# Fitting a minibinder to indolepyruvate oxidoreductase subunit beta

How does a small protein grip a surface where greasy side chains lie among charges and exposed backbone? It has to cover the hydrocarbon without stranding polar groups away from water. That was the problem posed by this site on indolepyruvate oxidoreductase subunit beta, from Bacillota.

Here was the target: MFKDFIIAGVGGQGGLLATSVLARVFAKAGFDVKTSEVHGMAQRGGTVISYVRRGQKVYSPLVPSGEADVILGLEILEAYRQLPELKVGGLVLTSDERIKPVPVIMGQAQYPDIRPEWFLSRAGRVLVIPALNKAREAGNVRAANTVCLGALSRFLEIPADVWKETIAETVPPKAVDVNLKAFEIGRALAGTGS

And here was the starting binder, 82 residues long: MTERDRQRLLLIENHRRYRDYLRANGGKLRFEDNPNRAKMNAELQALLESLPDGDFDPDEVVDRIVAIMRKYGLRIELIVVR

Folding the sequences together gives this model.
């Protein structure tokens, strides 16, 4: 059973909302849950890292380094940067979205060409999805985080109805329909095995 | 700097962080309670300790890591959806 999750992204991608949905899904399923987030000076330029831990009893919100079960990547470079925190053979599920950090925008560096195969230097299972494009299909690119949650839900033992109820209760009322559609699109991406 | 060089730096940095974690924890993961995984992690640590700083073939290292994970029964799967 996957217990320890890292959500890696850039500010403005809805990482905190995705973290809230995931934590509330686990709480509805009867798990004890703790969350935390890390922002640091080295992460200026919009990096946001969140943690979700579930179990019968969770004593600390901090995921031990190298012991995370899952990286949920909202941005592919941020997912890759968290790879040392993942247990060997863990799951990486990431959007293919590339958001340039400030040094790249200023012309001072180039965005690295991250090959999906490089995740296998630590992960055993890797799923890369076109979450931004699929959120656009659902009606709003801001639902890309929910596309990622849809894909993640296929790796967890919690019924889709619990996820959908939680999404409807958590996202703004105006955004419910688009996020439920994004969730189902995400589930289909993971269900086809493609 | 070439694209291959950038990829090598990312891989090197991630493996150095993991190597440093293992060293700080006495050569083992604190929460590892599966003996089969403990053996796998020991082989991976030996591989990582053997890598020269900044001068190795990243593709070969990934292949060797995958081979170790498979030897210990882990499911290896890479799916890229367009």
């Amino acid at each position: 059973m996957f217990k320890d999750f890292i959500i890696a992204g850039v500010g403005g991608q809805g990482g905190l909302l995705a973290t809230s949905v995931l934590a509330r899904v686990f709480a509805k399923a009867g798990f004890d849950v703790k969350t935390s987030e890390v922002h640091g000076m080295a992460q200026r330029g919009g990096t946001v890292i969140s943690y979700v831990r579930r179990g019968q009893k969770v004593y600390s919100p901090l995921v031990p380094s190298g012991e995370a079960d899952v990286i949920l990547g909202l941005e592919i470079l941020e997912a890759y940067r968290q790879l040392p925190e993942l247990k060997v053979g863990g799951l990486v599920l990431t959007s293919d979205e590339r958001i340039k950090p400030v040094p790249v925008i200023m012309g001072q560096a180039q965005y690295p060409d991250i090959r999906p195969e490089w995740f296998l230097s630590r992960a055993g299972r890797v799923l890369v999805i076109p979450a931004l494009n699929k959120a656009r299909e659902a009606g709003n690119v801001r639902a890309a985080n929910t596309v990622c949650l849809g894909a993640l839900s296929r790796f967890l033992e919690i019924p889709a109805d619990v996820w959908k109820e939680t999404i409807a209760e958590t996202v703004p009322p105006k955004a419910v329909d688009v996020n439920l559609k994004a969730f189902e699109i995400g589930r289909a991406l993971a269900g086809t095995g493609s | 700097m070439t694209e291959r060089d950038r990829q090598r730096l990312l891989l090197i940095e991630n493996h150095r962080r993991y190597r440093d974690y293992l060293r700080a924890n006495g050569g083992k993961l604190r929460f590892e309670d599966n003996p089969n995984r403990a053996k796998m992690n020991a082989e991976l640590q030996a591989l990582l300790e053997s890598l020269p700083d900044g001068d190795f073939d990243p593709d070969e290292v990934v292949d060797r890591i995958v081979a170790i994970m498979r030897k210990y029964g882990l499911r290896i799967e890479l799916i890229v959806v367009r």

Every structure and outcome I describe came from prediction, rather than measurement. At each step, a script mutated the best design so far, which I call the incumbent.

## 1. Alanine in place of Gln7

For the variant with alanine in place of Gln7, the interface was predicted to bind better, and it became the incumbent. In the binder's first helix, glutamine had hydrogen-bonded to the backbone of the target's Asp113. Alanine gave up that bond, stayed against the target's Asp113 and Trp118, and added Pro112. Although some contacts elsewhere disappeared, a methyl group perhaps suited those rings better than a long polar arm.

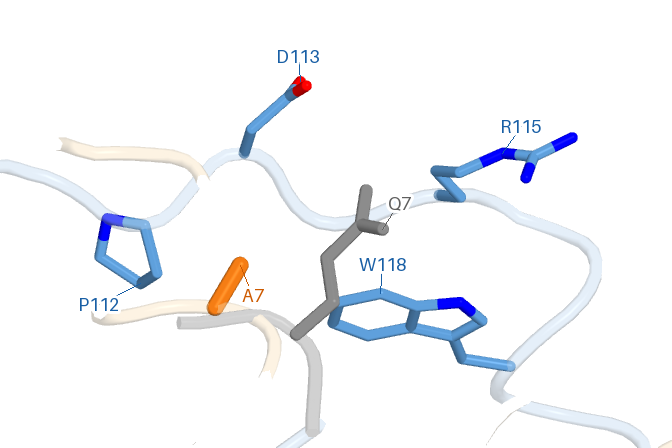
Alanine (orange) in place of Gln7 (gray), with the target's Pro112, Asp113, Arg115 and Trp118 in blue. Dashes in these pictures mark polar contacts in a single prediction; the description keeps to bonds found in a majority of the models.

## 2. Methionine in place of Val66

With methionine in place of Val66, the binder was expected to bind more loosely, so valine stayed. Both side chains reached from the third helix to the target's Leu120, and the contacts offered no clear explanation.

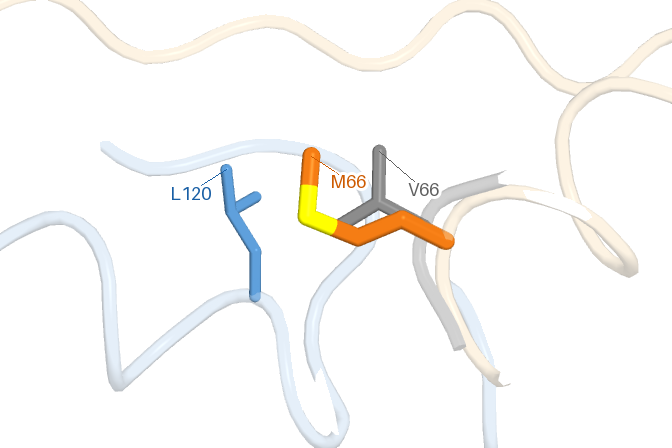
Methionine in place of Val66, beside the target's Leu120.

## 3. Glutamine in place of Arg6, isoleucine in place of Met40

Next came glutamine in place of Arg6 and isoleucine in place of Met40. The computed verdict was stabilizing for binding, and both were carried forward. In the first helix, arginine had hydrogen-bonded to the backbone of the target's Gln110; glutamine simply rested against that residue and nearby Pro112. Position 40, in the second helix, had no lasting target contact before or after. Because the mutations arrived together, neither could claim the credit.

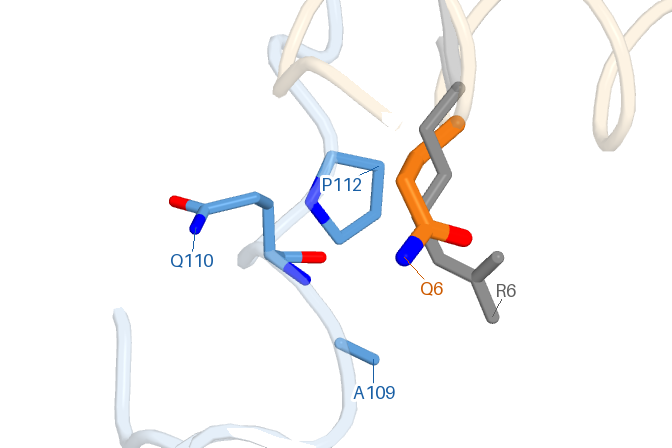
Glutamine in place of Arg6, near the target's Ala109, Gln110 and Pro112.

## 4. Lysine in place of Leu10 and of Arg75

Lysine in place of both Leu10 and Arg75 left the predicted hold looser than the incumbent's, and the pair was dropped. Leucine, in the first helix, had touched the target's Tyr80, Pro112 and Ile114; lysine kept only Pro112. At loop position 75, lysine lost direct contact with the target's Arg125 but remained a like charge nearby. I suspected the cost of putting a charge in a hydrophobic patch, though neither mutation was tested alone.

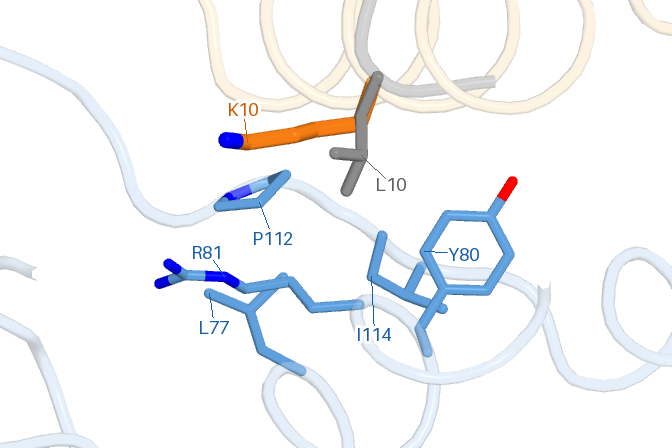
Lysine in place of Leu10, facing the target's Tyr80, Pro112 and Ile114.

## 5. Serine in place of His15

For serine in place of His15, modelled binding was far worse, and the incumbent stood. This first-helix histidine had only grazed the target's Ser121, and serine made no persistent contact. Meanwhile, the binder's Tyr18 left the target's Pro84 and Ser121 for Val88. Histidine may have supported the local structure, but the contacts did not explain so large a loss.

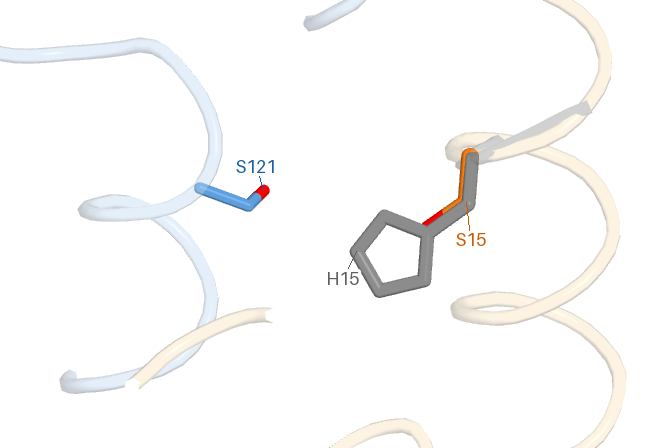
Serine in place of His15, near the target's Ser121.

## 6. Isoleucine in place of Leu29

As for isoleucine in place of Leu29, that binder was predicted to bind more loosely and was set aside. Either loop residue touched the target's Val88, though the binder's Tyr18 lost its hydrogen bond to the target's Ser121. Branching closer to the backbone may have fitted this loop less well.

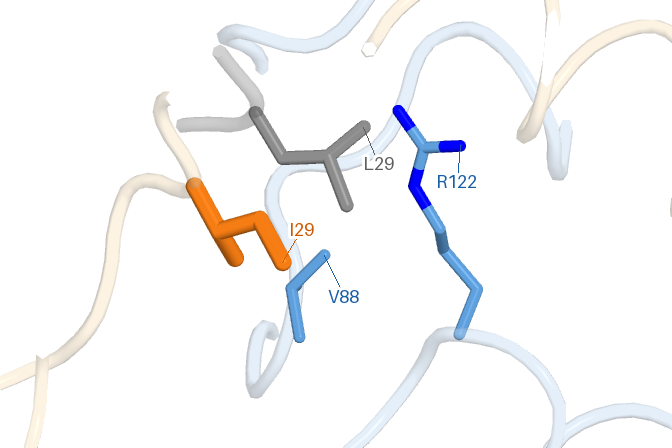
Isoleucine in place of Leu29, with the target's Val88 and Arg122.

## 7. Glutamate in place of Gln6

Glutamate in place of Gln6 was computed to stabilize binding, giving a new incumbent. Like glutamine, it lay against the target's Gln110 and Pro112. Their similar shapes suggested that charge made the difference, although no salt bridge appeared. The binder's Tyr18 also lost the target's Pro84 and Ser121 here, so those losses alone could hardly account for step 5.

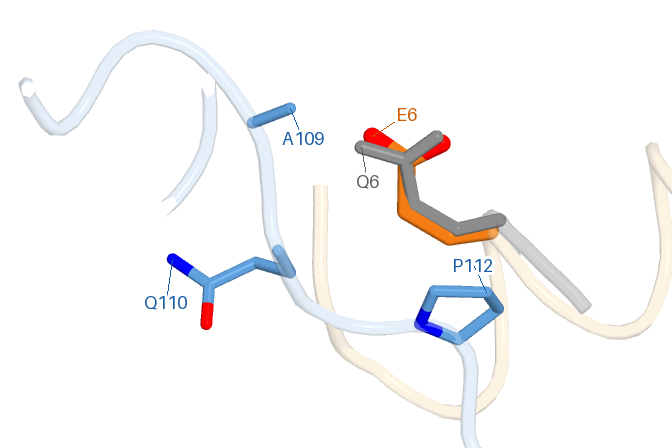
Glutamate in place of Gln6, alongside the target's Ala109, Gln110 and Pro112.

## 8. Proline in place of Ile76

Proline in place of Ile76 left the modelled hold about as it was, so isoleucine remained. From the loop before the binder's strand, both reached the target's Leu120. Contacts elsewhere came and went, but the loop apparently tolerated a rigid ring.

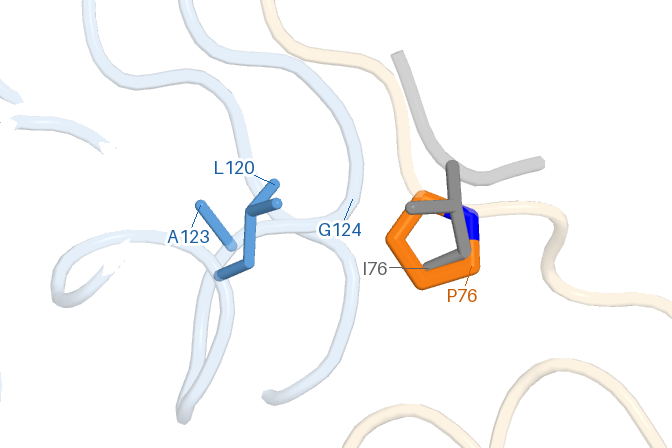
Proline in place of Ile76, near the target's Leu120, Ala123 and Gly124.

## 9. Methionine in place of Glu32, lysine in place of Val81

For the variant with methionine in place of Glu32 and lysine in place of Val81, predicted binding hardly differed, and neither was kept. In its loop, methionine added contacts with the target's Phe2, Asp69, Lys87 and Gly90. On the strand, lysine traded the target's Pro130 for Leu127 and Leu189. The backbone hydrogen bonds to the target's Val88 and Val128 survived. Broader contact brought no net gain, though opposing effects could have cancelled.

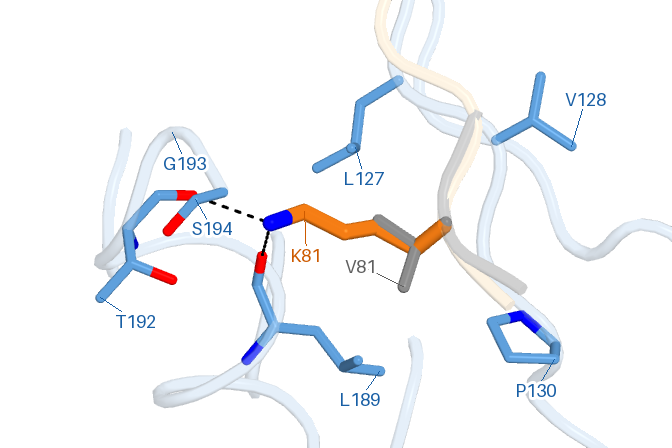
Lysine in place of Val81, with the target's Leu127, Val128, Pro130 and Leu189.

## 10. Leucine in place of Tyr18

With leucine in place of Tyr18, the binder was expected to grip more loosely, and tyrosine stayed. Its ring had stretched from the first helix across the target's Val88 and Arg122. Leucine reached only Arg122, so it was probably too short to span the patch.

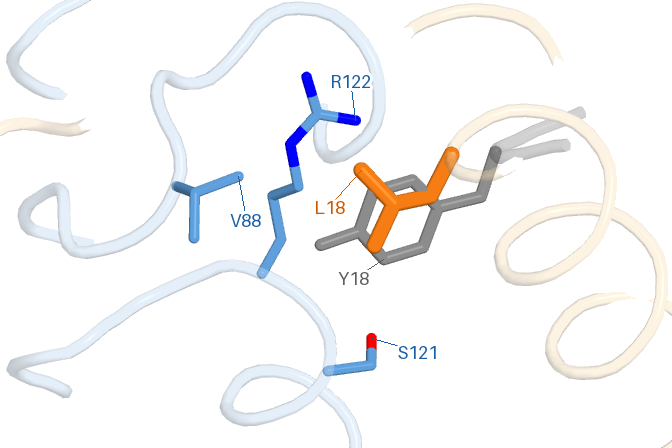
Leucine in place of Tyr18, opposite the target's Val88, Ser121 and Arg122.

## 11. Tyrosine in place of Leu29

The mutation here was tyrosine in place of Leu29. The computed verdict was destabilizing for binding, and it was discarded. Tyrosine kept leucine's contact with the target's Val88 and added Arg122, while the binder's Tyr18 regained the target's Pro84 and Ser121. Those gains did not explain the result; as with isoleucine, the loop seemed to prefer leucine's shape.

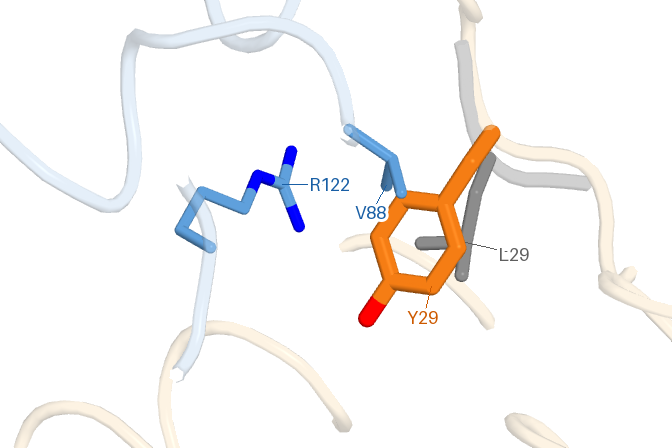
Tyrosine in place of Leu29, beside the target's Val88 and Arg122.

## 12. Glutamine in place of Glu3

Glutamine in place of Glu3 left the predicted hold essentially unchanged, and the incumbent stayed. Near the start of the first helix, both residues touched the target's Tyr111 and bonded backbone to backbone with its Asp113. Glutamine added a hydrogen bond to that tyrosine's backbone, perhaps merely replacing one with water.

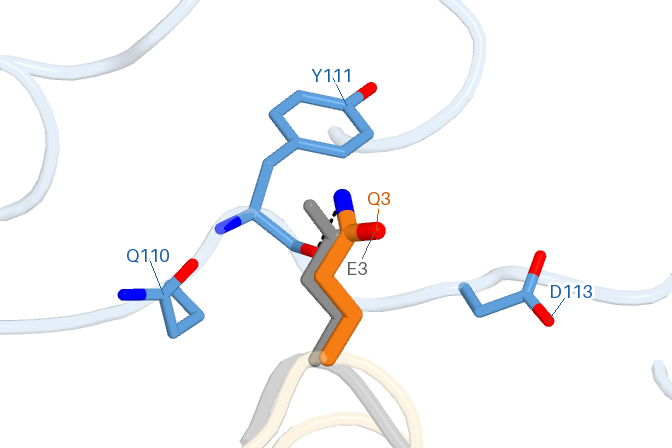
Glutamine in place of Glu3, near the target's Gln110, Tyr111 and Asp113.

## 13. Phenylalanine in place of Leu10

For phenylalanine in place of Leu10, the interface was modelled to bind far worse, so leucine was retained. The ring kept the target's Tyr80 and Pro112 and also met its Leu77 and Arg81. I read those extra contacts as possible crowding: being hydrophobic was evidently not enough.

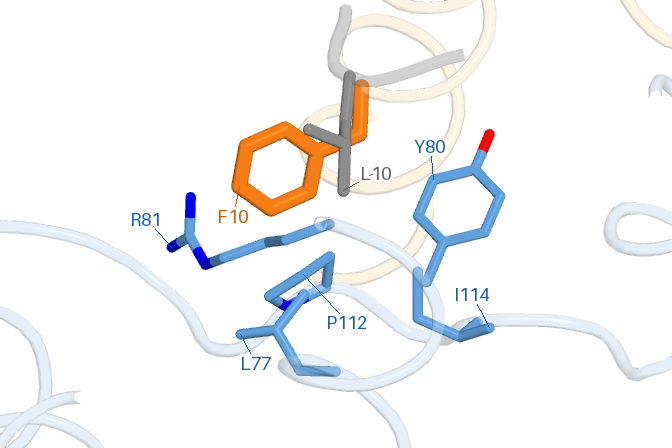
Phenylalanine in place of Leu10, among the target's Leu77, Tyr80, Arg81 and Pro112.

## 14. Tryptophan in place of Ile65

As for tryptophan in place of Ile65, that binder was predicted to bind far more loosely and was rejected. Isoleucine, in the third helix, had sat against the target's Ser121. The variant could not be placed reliably on the target, so its contacts were unknown. Plausibly, the bulky indole had no room.

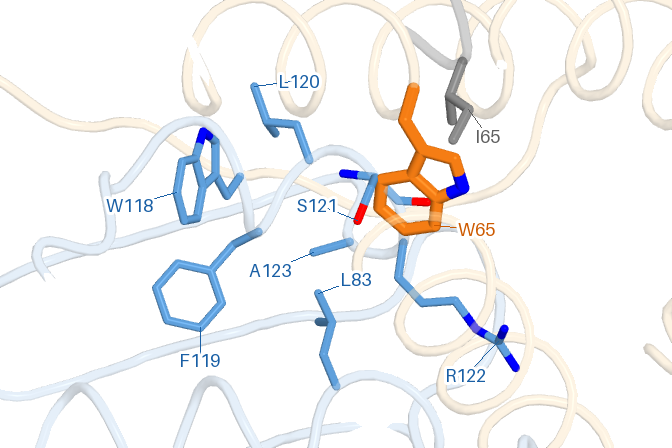
Tryptophan in place of Ile65, overlaid on the incumbent's pose near the target's Trp118, Leu120 and Ser121.

## 15. Leucine in place of Tyr18, glycine in place of Arg37

Leucine in place of Tyr18, together with glycine in place of Arg37, was computed to be strongly destabilizing for binding. Neither was kept. Leucine again lost the target's Val88, and the binder's Tyr21 no longer leaned on the target's Ser65. Position 37 had no regular target partner either way. Since leucine alone had cost less, glycine probably added harm, perhaps by loosening the second helix.

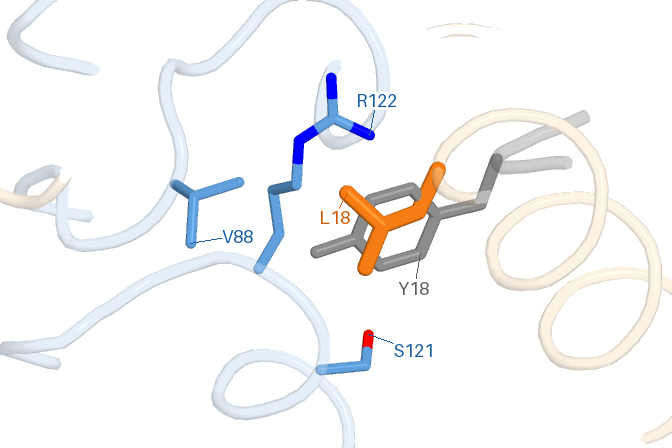
Leucine in place of Tyr18, with the target's Val88, Ser121 and Arg122.

## 16. Glycine in place of Leu29, leucine in place of Ile76

Glycine in place of Leu29 and leucine in place of Ile76 left the expected hold far looser, and the incumbent remained. Glycine lost the target's Val88, while the new leucine shifted from the target's Leu120 to Gly124. Each loop thus surrendered a hydrophobic contact, and either mutation could have been responsible.

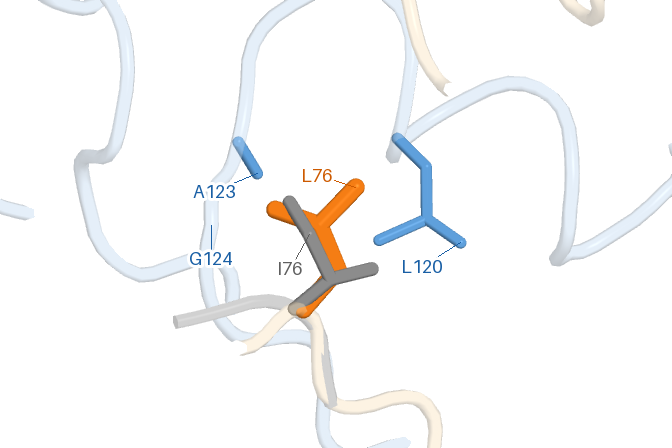
Leucine in place of Ile76, near the target's Leu120, Ala123 and Gly124.

## 17. Valine in place of Ile79

For valine in place of Ile79, predicted binding was about the same, and isoleucine stayed. Both strand residues made backbone hydrogen bonds with the target's Val126 and Val128 and touched its Leu127. Isoleucine's extra carbon seemed dispensable.

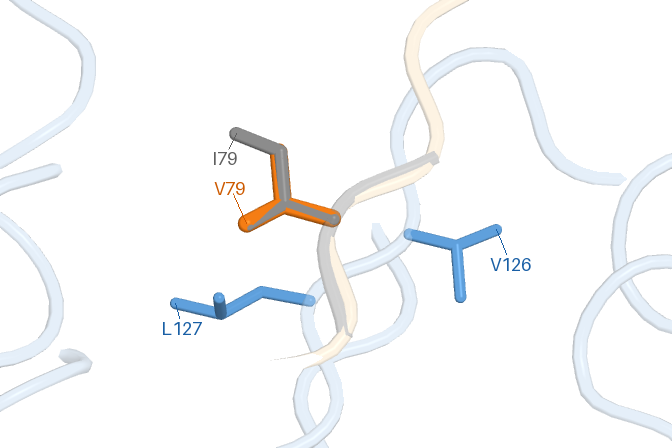
Valine in place of Ile79, beside the target's Val126 and Leu127.

## The resulting design

The best design emerged at step 7, with predicted binding far better than at the start. It carried glutamate in place of Arg6, alanine in place of Gln7 and isoleucine in place of Met40.

Its sequence was: MTERDEARLLLIENHRRYRDYLRANGGKLRFEDNPNRAKINAELQALLESLPDGDFDPDEVVDRIVAIMRKYGLRIELIVVR

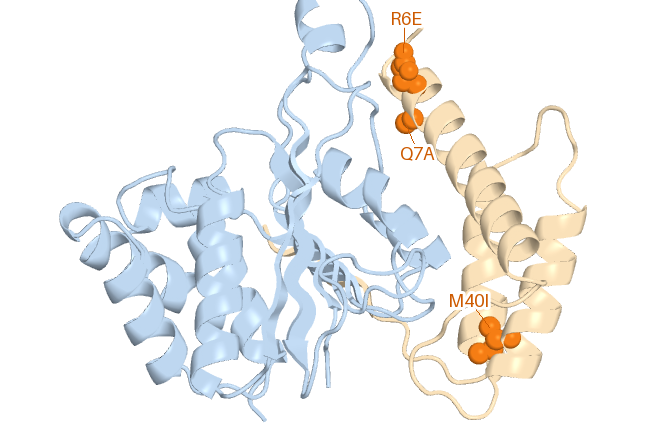
The final complex, with the target pale blue, the binder pale orange and side chains differing from the start as orange spheres.

## What this target wanted

Along the binder's first helix, the predictions favored glutamate at position 6, a small alanine at 7 against the target's Pro112 and Trp118, and leucine at 10 against its Tyr80. They also favored keeping the binder's His15, and its aromatic Tyr18 across the target's Val88 and Arg122.

Elsewhere, they favored moderately sized aliphatic residues: the binder's Leu29, Ile65 and Val66, meeting the target's Val88, Ser121 and Leu120, respectively. The binder's strand, residues 77 to 81, paired with the target's backbone at Gly124, Val126 and Val128, and tolerated the mutations tried there.

The predictions disfavored large rings at binder positions 10, 29 and 65 and methionine at 66. Less certainly, because those mutations came in pairs, they disfavored lysine at 10 and glycine at 29 or 37. On this surface, a side chain's fit appeared to matter more than how much of the target it touched.